The target is phosphomevalonate kinase from spider mites (Tetranychidae).

Target sequence: MSGKPVLVVILSGKRKSGKDFVAELIEKRYRNGLAVIHISKPIKQKYAELHGAAFDELMKASEYKEQFRLDMVKWSEKEKLDRNDQAYFLKLAIELEKAQERKVWLVADARRPADIGYFDSPQFDSVEIIKVRIQATDETRKSRGWMFTKNIDDATTECGLDNFTDWTHVIDNNGTCDELVERLNVIFDKIDQALT

Starting nanobody, numbered sequentially along the chain: QVQLQESGGGLVQAGGSLRLSCAASGISLSNAVLAWYRQTPGKQRERIAIIPIFGSTFYVDSVKGRFTISRDDAKNTMYLQMNSLIPEDTAVYYCNLGRLLLSSVLHFWGRGTQVTVSS

Predicted structure:
């Protein structure tokens, strides 16, 4: 049945900041102990379902390869706008993962203020929300293969949280894996406590 | 109730043209993926043209350059313009509309219209 979590951990970070590595590390550490929520997952799934059997054919067609991701993002933004619901795909992702069956939710890919602000609503008043920004310098990101790409790194999918400041934790990832894991201990402690 | 109704099929000589229409009722074409399929005797239904939500129309090679899919949102109707018809185009033609409703993607099908191309 539908239930509230005890803890929601919201991850955010730019490309090559190490955000995806942190999400994977948490997921592997806790296995089936938490619901891992990717907002992008229902976006891709529903977009593929809309195109039906043609989806793989569209992915192969050269005229669609470079525009596919941009068109899917554009579509997802239009769907949220037309429904007047900026949390529409976040709610689908929560449902898809059956997150109500878990005490801890990991939102792995927050990119917009509404992806965070959804958890400020009254239904989560009794839930602990920790908002985590993984960040790295441009130099570190470049050493990980990041190259600024127009229409990706200047898009709202990458810049939509640039003015957001209400982070519970900001975690710098410019060093070793061991240093990152040490900085993540505050998050691990919260998850361990919530799982009892 | 959602209904799609094809029209404009019939008998045509090779080299000729037909325009198929698919009128939708009970659902808007807005935010929909629109497609035309055809089925020849003894074969599986084949998608031949598609209008994705965003991006360019797409056609299978056998109809590219000869067929054009289009939409008229004011009439809530999609079309398939079929030029330079050949006997191999003989089939039942179906329109399809895909739409994300509430939390599920649904696809709606027309009942089909016969196109017969004589040599």
């Amino acid at each position: 049945m539908s239930g509230k979590p005890v803890l929601v951990v919201i991850l955010s970070g730019k490309r090559k900041s190490g955000k995806d590595f942190v999400a994977e590390l948490i997921e592997k550490r806790y296995r089936n102990g938490l619901a891992v929520i990717h907002i992008s997952k229902p976006i891709k799934q529903k977009y593929a379902e809309l195109h039906g059997a043609a989806f793989d054919e569209l992915m192969k067609a050269s005229e669609y390869k470079e525009q596919f991701r941009l068109d899917m993002v554009k579509w997802s933004e239009k769907e949220k706008l037309d429904r007047n619901d900026q949390a529409y795909f976040l709610k689908l992702a929560i449902e898809l993962e059956k997150a109500q069956e878990r005490k801890v939710w990991l939102v792995a890919d927050a990119r917009r203020p509404a992806d965070i602000g959804y958890f400020d609503s009254p239904q989560f008043d009794s839930v602990e929300i920790i908002k985590v920004r993984i960040q790295a310098t441009d130099e570190t990101r470049k050493s990980r293969g990041w190259m600024f790409t127009k229409n990706i790194d200047d898009a709202t999918t990458e810049c939509g949280l640039d003015n957001f400041t209400d982070w519970t934790h900001v975690i710098d990832n410019n060093g070793t894996c061991d240093e990152l894991v040490e900085r993540l201990n505050v998050i691990f402690d919260k998850i361990d406590q919530a799982l009892t | 109730q959602v209904q799609l109704q094809e029209s404009g099929g019939g008998l045509v000589q090779a080299g000729g043209s037909l325009r198929l229409s698919c009128a939708a009722s009970g659902i808007s074409l807005s935010n929909a993926v629109l497609a035309w399929y055809r089925q020849t005797p003894g074969k599986q239904r084949e998608r031949i043209a598609i209008i994705p939500i965003f991006g360019s129309t797409f056609y299978v090679d056998s109809v590219k350059g000869r067929f054009t899919i289009s939409r008229d949102d004011a009439k809530n109707t999609m079309y398939l313009q079929m030029n330079s018809l050949i006997p191999e185009d003989t089939a039942v033609y179906y329109c399809n509309l895909g739409r994300l409703l509430l939390s599920s993607v649904l696809h709606f099908w027309g009942r089909g219209t016969q196109v017969t191309v004589s040599s």

All structures and binding changes here are computed predictions, not measurements.

## Trial 1

Carrying V33→L, G98→V, L100→F and L102→F, the binder is predicted to interact far more weakly than its parent, the starting design. In the parent, V33 rests against target L50 and H51, while L100 nestles among target K46, W75, Y88 and F89. All four swaps add bulk, so crowding is plausible, but the variant has no reliable pose to check.

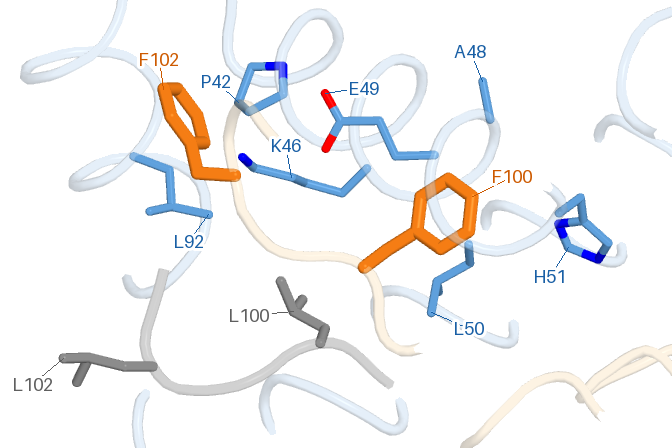
L100→F and L102→F, laid onto the parent's pose near target K46, L50 and L92, with old side chains gray, new ones orange and target residues blue. Dashes in these pictures mark polar contacts in a single prediction; some don't hold up in repeat predictions, and the text doesn't count them.

## Trial 2

Adding F54→E and R99→D should make binding much weaker. In CDR2, F54 lies against target D71, K74, W75 and K78, whereas R99 only grazes target L50. No dependable pose emerges. Despite the nearby lysines, glutamate may be a poor substitute for a ring beside an aspartate and a tryptophan.

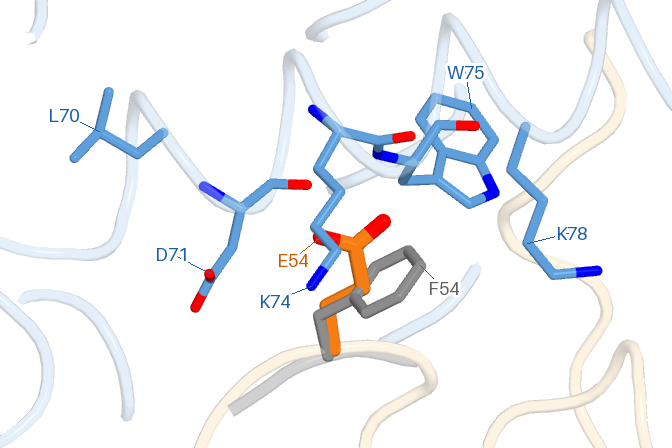
F54→E, laid onto the parent's pose near target D71, K74, W75 and K78.

## Trial 3

For L100→V with S103→R, the computed call is strongly unfavorable, and the binder's placement becomes uncertain. Valine shortens the reach of CDR3 toward the target's aromatic residues. S103 makes a backbone hydrogen bond to target K46, so arginine could also bring like charges together.

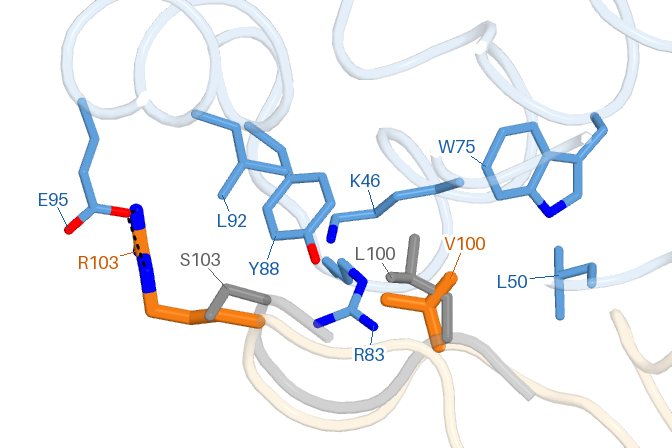
L100→V and S103→R, with target K46, W75, R83, Y88 and E95.

## Trial 4

The binder bearing L100→A and L101→W is expected to stick far worse than the parent. Alanine removes most of a well-packed side chain, while tryptophan enlarges one that merely brushes target R83. The pose is unresolved, but bulk next door probably cannot replace the packing of L100.

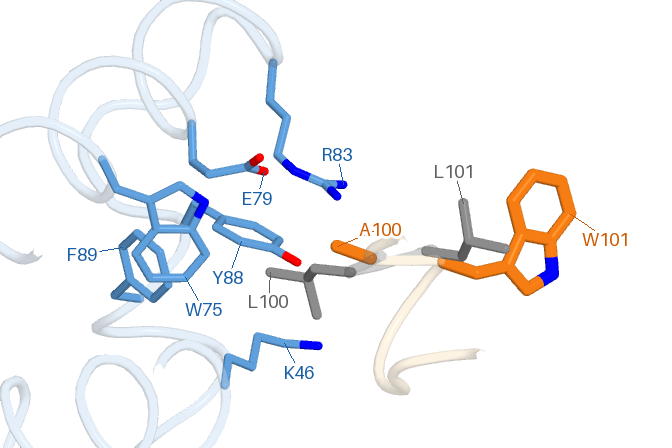
L100→A and L101→W, with target W75, R83, Y88 and F89.

## Trial 5

The variant with L100→W and L101→F is judged much worse in predicted binding, again without a trustworthy pose. Both positions stay hydrophobic, which suggests that shape matters too: two rigid rings may not fit where the leucines sit against the target.

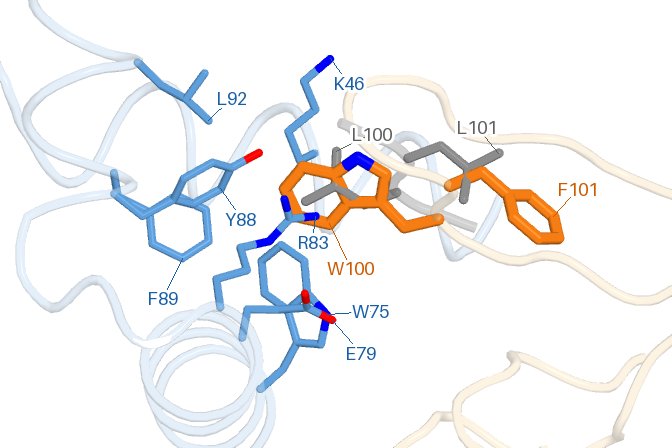
L100→W and L101→F, with target K46, W75, Y88 and F89.

## Trial 6

With I50→Y, F58→R, L100→Q and H107→N, the modelled complex forms far less readily. Binder I50 is marginal, but F58 contacts target L58 and Y64, and H107 touches target L50 and hydrogen-bonds to the backbone of target E49. Making positions 58 and 100 polar may sacrifice packing, though no credible pose is available to show it.

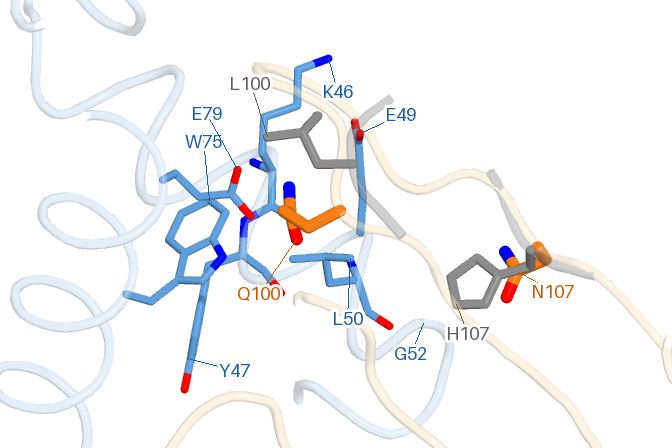
L100→Q and H107→N, laid onto the parent's pose near target K46, E49, L50 and W75.

## Trial 7

Carrying L100→E and S103→Q, the binder forms a much weaker predicted interaction. E100 gains salt bridges to target K46 and R83 and a hydrogen bond to target Y88. However, it gives up target W75 and F89 and sits near the like charge of target E79. Q103 keeps the backbone bond and adds target L92, while binder R47, P52 and F58 each lose a contact. The new charge pairs apparently do not repay the lost packing and the cost of stripping water from a carboxylate.

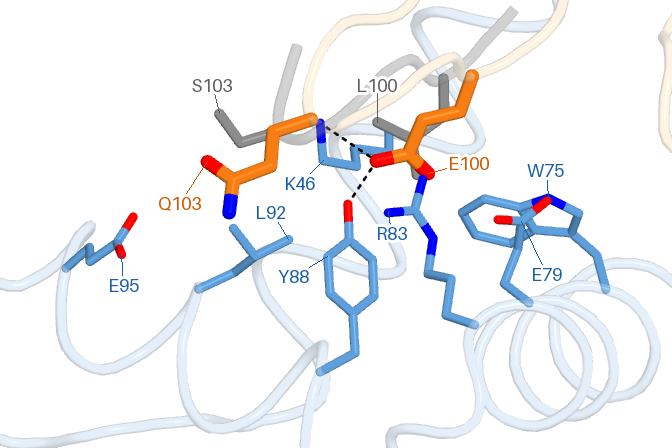
L100→E and S103→Q, with target K46, E79, R83, Y88 and L92.

## Trial 8

Adding N31→F, F54→D, T57→V and F58→L should weaken binding greatly, and the model cannot place this variant with confidence. Phenylalanine cannot make the side-chain hydrogen bonds available to N31, whose partners are target K78 and D82. D54 would put another acid near target D71. T57 has no steady contact, and the effect of shrinking F58 cannot be separated out.

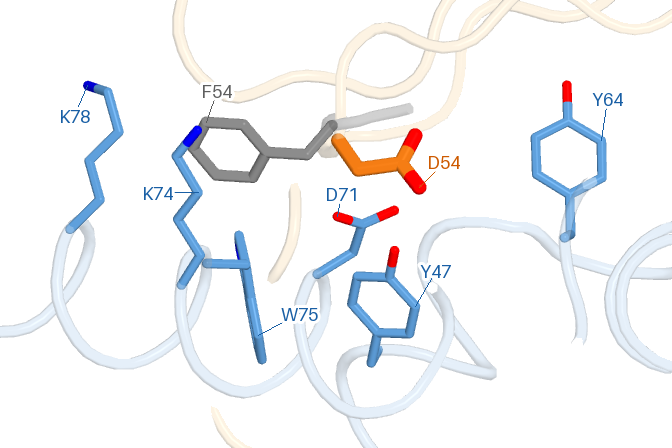
F54→D, laid onto the parent's pose near target D71, K74, W75 and K78.

## Trial 9

The prediction for F54→L with S103→P is strongly unfavorable, with no settled pose. Leucine keeps position 54 hydrophobic but covers less surface. Proline restricts the backbone just where CDR3 bonds to target K46. Either could be responsible.

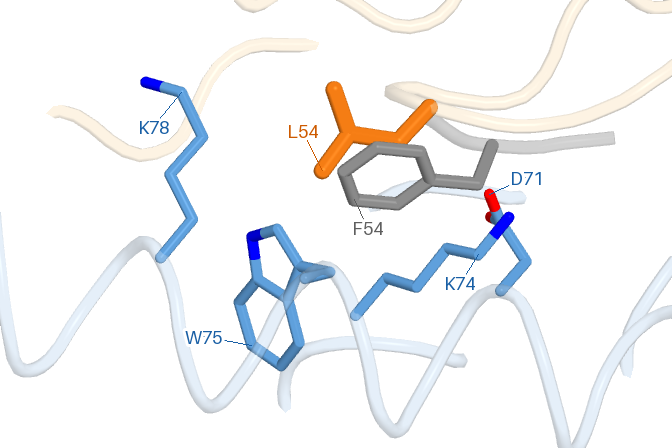
F54→L, with target D71, K74, W75 and K78.

## Trial 10

The binder bearing P52→T and F54→M is predicted to stick better than the parent. P52 leans on target H51, whereas T52 contacts and hydrogen-bonds to target D71. M54 trades target W75 and K78 for L70, retains D71 and K74, and adds a backbone bond to D71. Binder R47 and F58 each lose a packing contact. A hydroxyl and a flexible hydrophobic chain seem together to seat CDR2 around the aspartate. This variant becomes the parent.

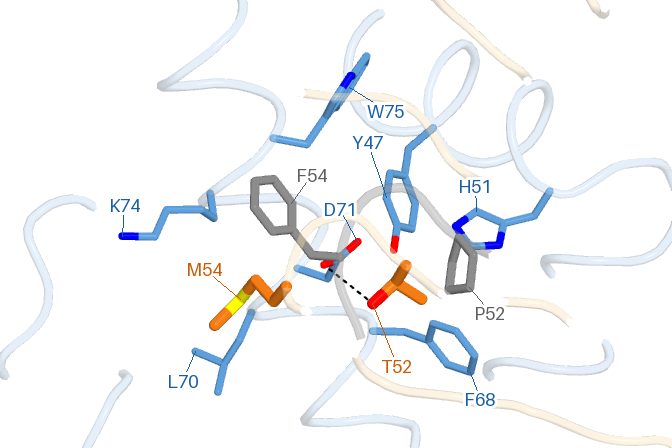
P52→T and F54→M, with target H51, L70, D71, K74 and W75.

## Trial 11

Against the new parent, the variant with V33→Y, T52→H, L100→D and V105→Y is judged far worse in computed binding. V33 and V105 both sit against target L50, where tyrosines may be too large. H52 removes the hydroxyl near target D71, and D100 puts an acid where leucine touches target E79. Without a reliable pose, these remain possibilities.

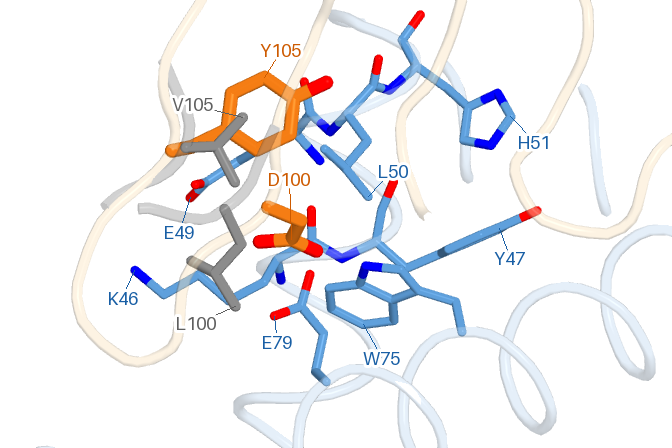
L100→D and V105→Y, laid onto the parent's pose near target K46, E49, L50 and E79.

## Trial 12

With I50→L and L100→I, the complex is predicted to form much less readily. Binder L50 gains firmer contact with target H51, and binder R47 and M54 pick up contacts too. I100 keeps target K46 and W75 and reaches target L50, but loses E79, Y88, F89 and the backbone bond to R83. Binder R47 also loses its bond to the backbone of target H51. Isoleucine matches leucine in size, so its earlier branching may be what fits poorly.

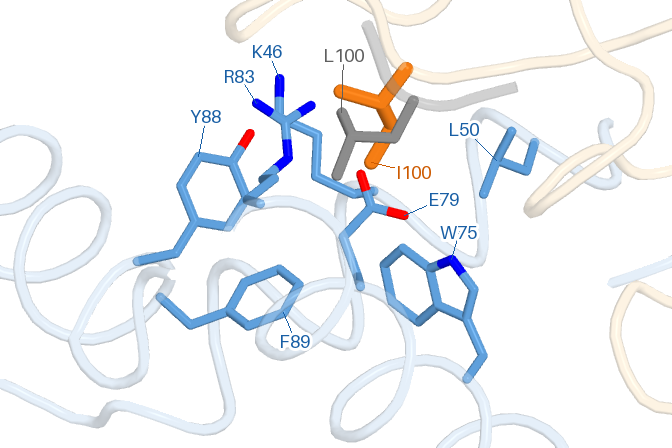
L100→I, with target K46, L50, W75, Y88 and F89.

## Trial 13

Carrying T52→N, I53→Q, S56→R and L101→P, the binder has a far weaker modelled interaction and no convincing pose. S56 and L101 are peripheral, but T52 and I53 both hydrogen-bond to target D71, and I53 also lies against target W75. Amides may disturb that arrangement, and proline may distort CDR3.

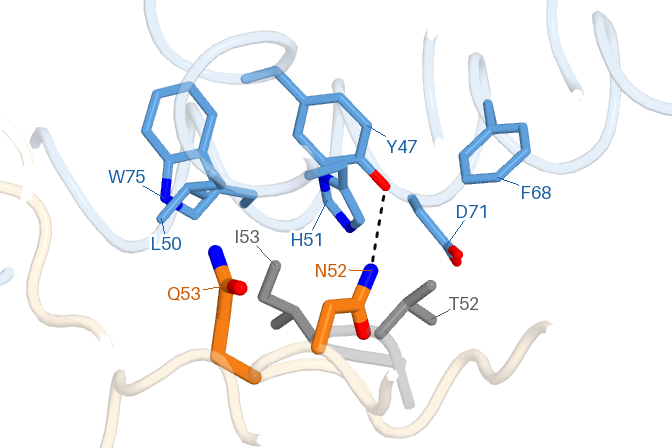
T52→N and I53→Q, with target F68, D71 and W75.

## Trial 14

Adding M54→F and L100→F should make binding weaker. F54 recovers target W75 and K78 but loses L70 and the backbone bond to D71. F100 keeps all of leucine's packing partners without its backbone bond to target R83. Binder I50, S56 and K64 gain contacts, so the contacts alone do not explain the decline. A phenyl ring can evidently be accommodated at 100, but this pair brings no advantage.

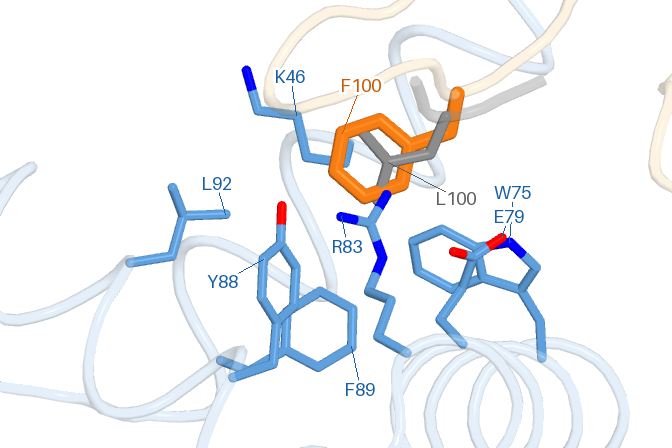
L100→F, with target K46, W75, E79, Y88 and F89.

## Trial 15

For S56→G with S103→D, the computed call is favorable. G56 gives up a glancing contact with target Q67. D103 retains the backbone bond to target K46, hydrogen-bonds to target Y88 and touches target L92, although binder L100 loses its bond to target R83. Aspartate may suit the tyrosine hydroxyl and nearby lysine, while glycine may relax CDR2. Both swaps are carried forward.

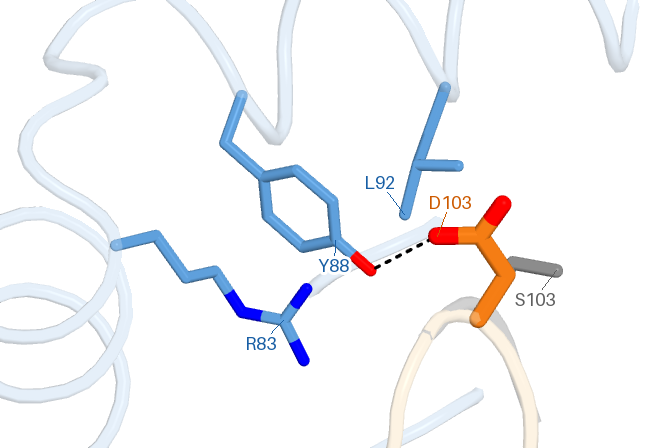
S103→D, with target R83, Y88 and L92.

## Trial 16

The binder bearing S28→T, F58→V, R99→K and L102→G is expected to stick better than the parent. V58 still meets target Y64 and F68, so a ring seems unnecessary there. G102 keeps both backbone bonds to target R83 and Y88, which need no side chain. T28 and K99 remain at or beyond the interface edge. Binder H107 gains a bond to the backbone of target L50, while L100 loses target F89. These small shifts do not clearly explain the gain. All four swaps are kept.

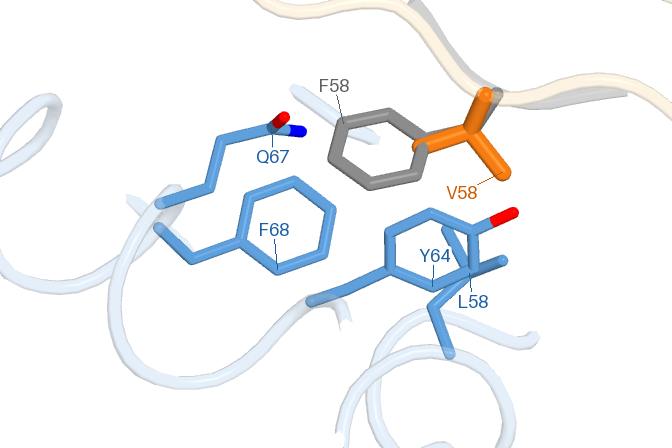
F58→V, with target L58, Y64, Q67 and F68.

## The resulting design

The best design combines the swaps of trials 10, 15 and 16. It has a confidently modelled interface and far better predicted binding than the start.

Final sequence: QVQLQESGGGLVQAGGSLRLSCAASGITLSNAVLAWYRQTPGKQRERIAIITIMGGTVYVDSVKGRFTISRDDAKNTMYLQMNSLIPEDTAVYYCNLGKLLGDSVLHFWGRGTQVTVSS

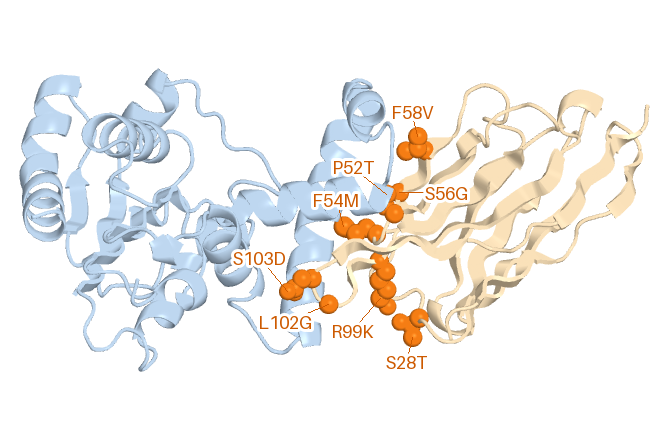
The whole final complex, with the target pale blue, the binder pale orange and side chains that differ from the start as orange spheres.

## What the target wants

The predictions favor leucine at binder position 100, against target W75, E79 and Y88. Every replacement accompanies a loss, although none is tested alone. Nearby, they favor glycine at 102 to present its backbone to target R83 and Y88, and aspartate at 103 by target K46 and Y88, despite the like charge of target E95.

In CDR2, they favor T52, I53 and M54 gathered around target D71, combining hydrogen bonds with hydrophobic packing. Valine suffices at 58 against target Y64 and F68. Binder V33, V105 and H107 cover target L50, and polar N31 bonds to target E79 and the backbone of W75. Framework R47 bonds to the backbone of target H51 and A53, and framework K64 pairs with target E63.

The predictions argue against acids at 54 or 100, larger side chains at 33 or 105, and proline at 101 or 103. Because each is tested alongside other swaps, these cautions hold most firmly for the combinations tried.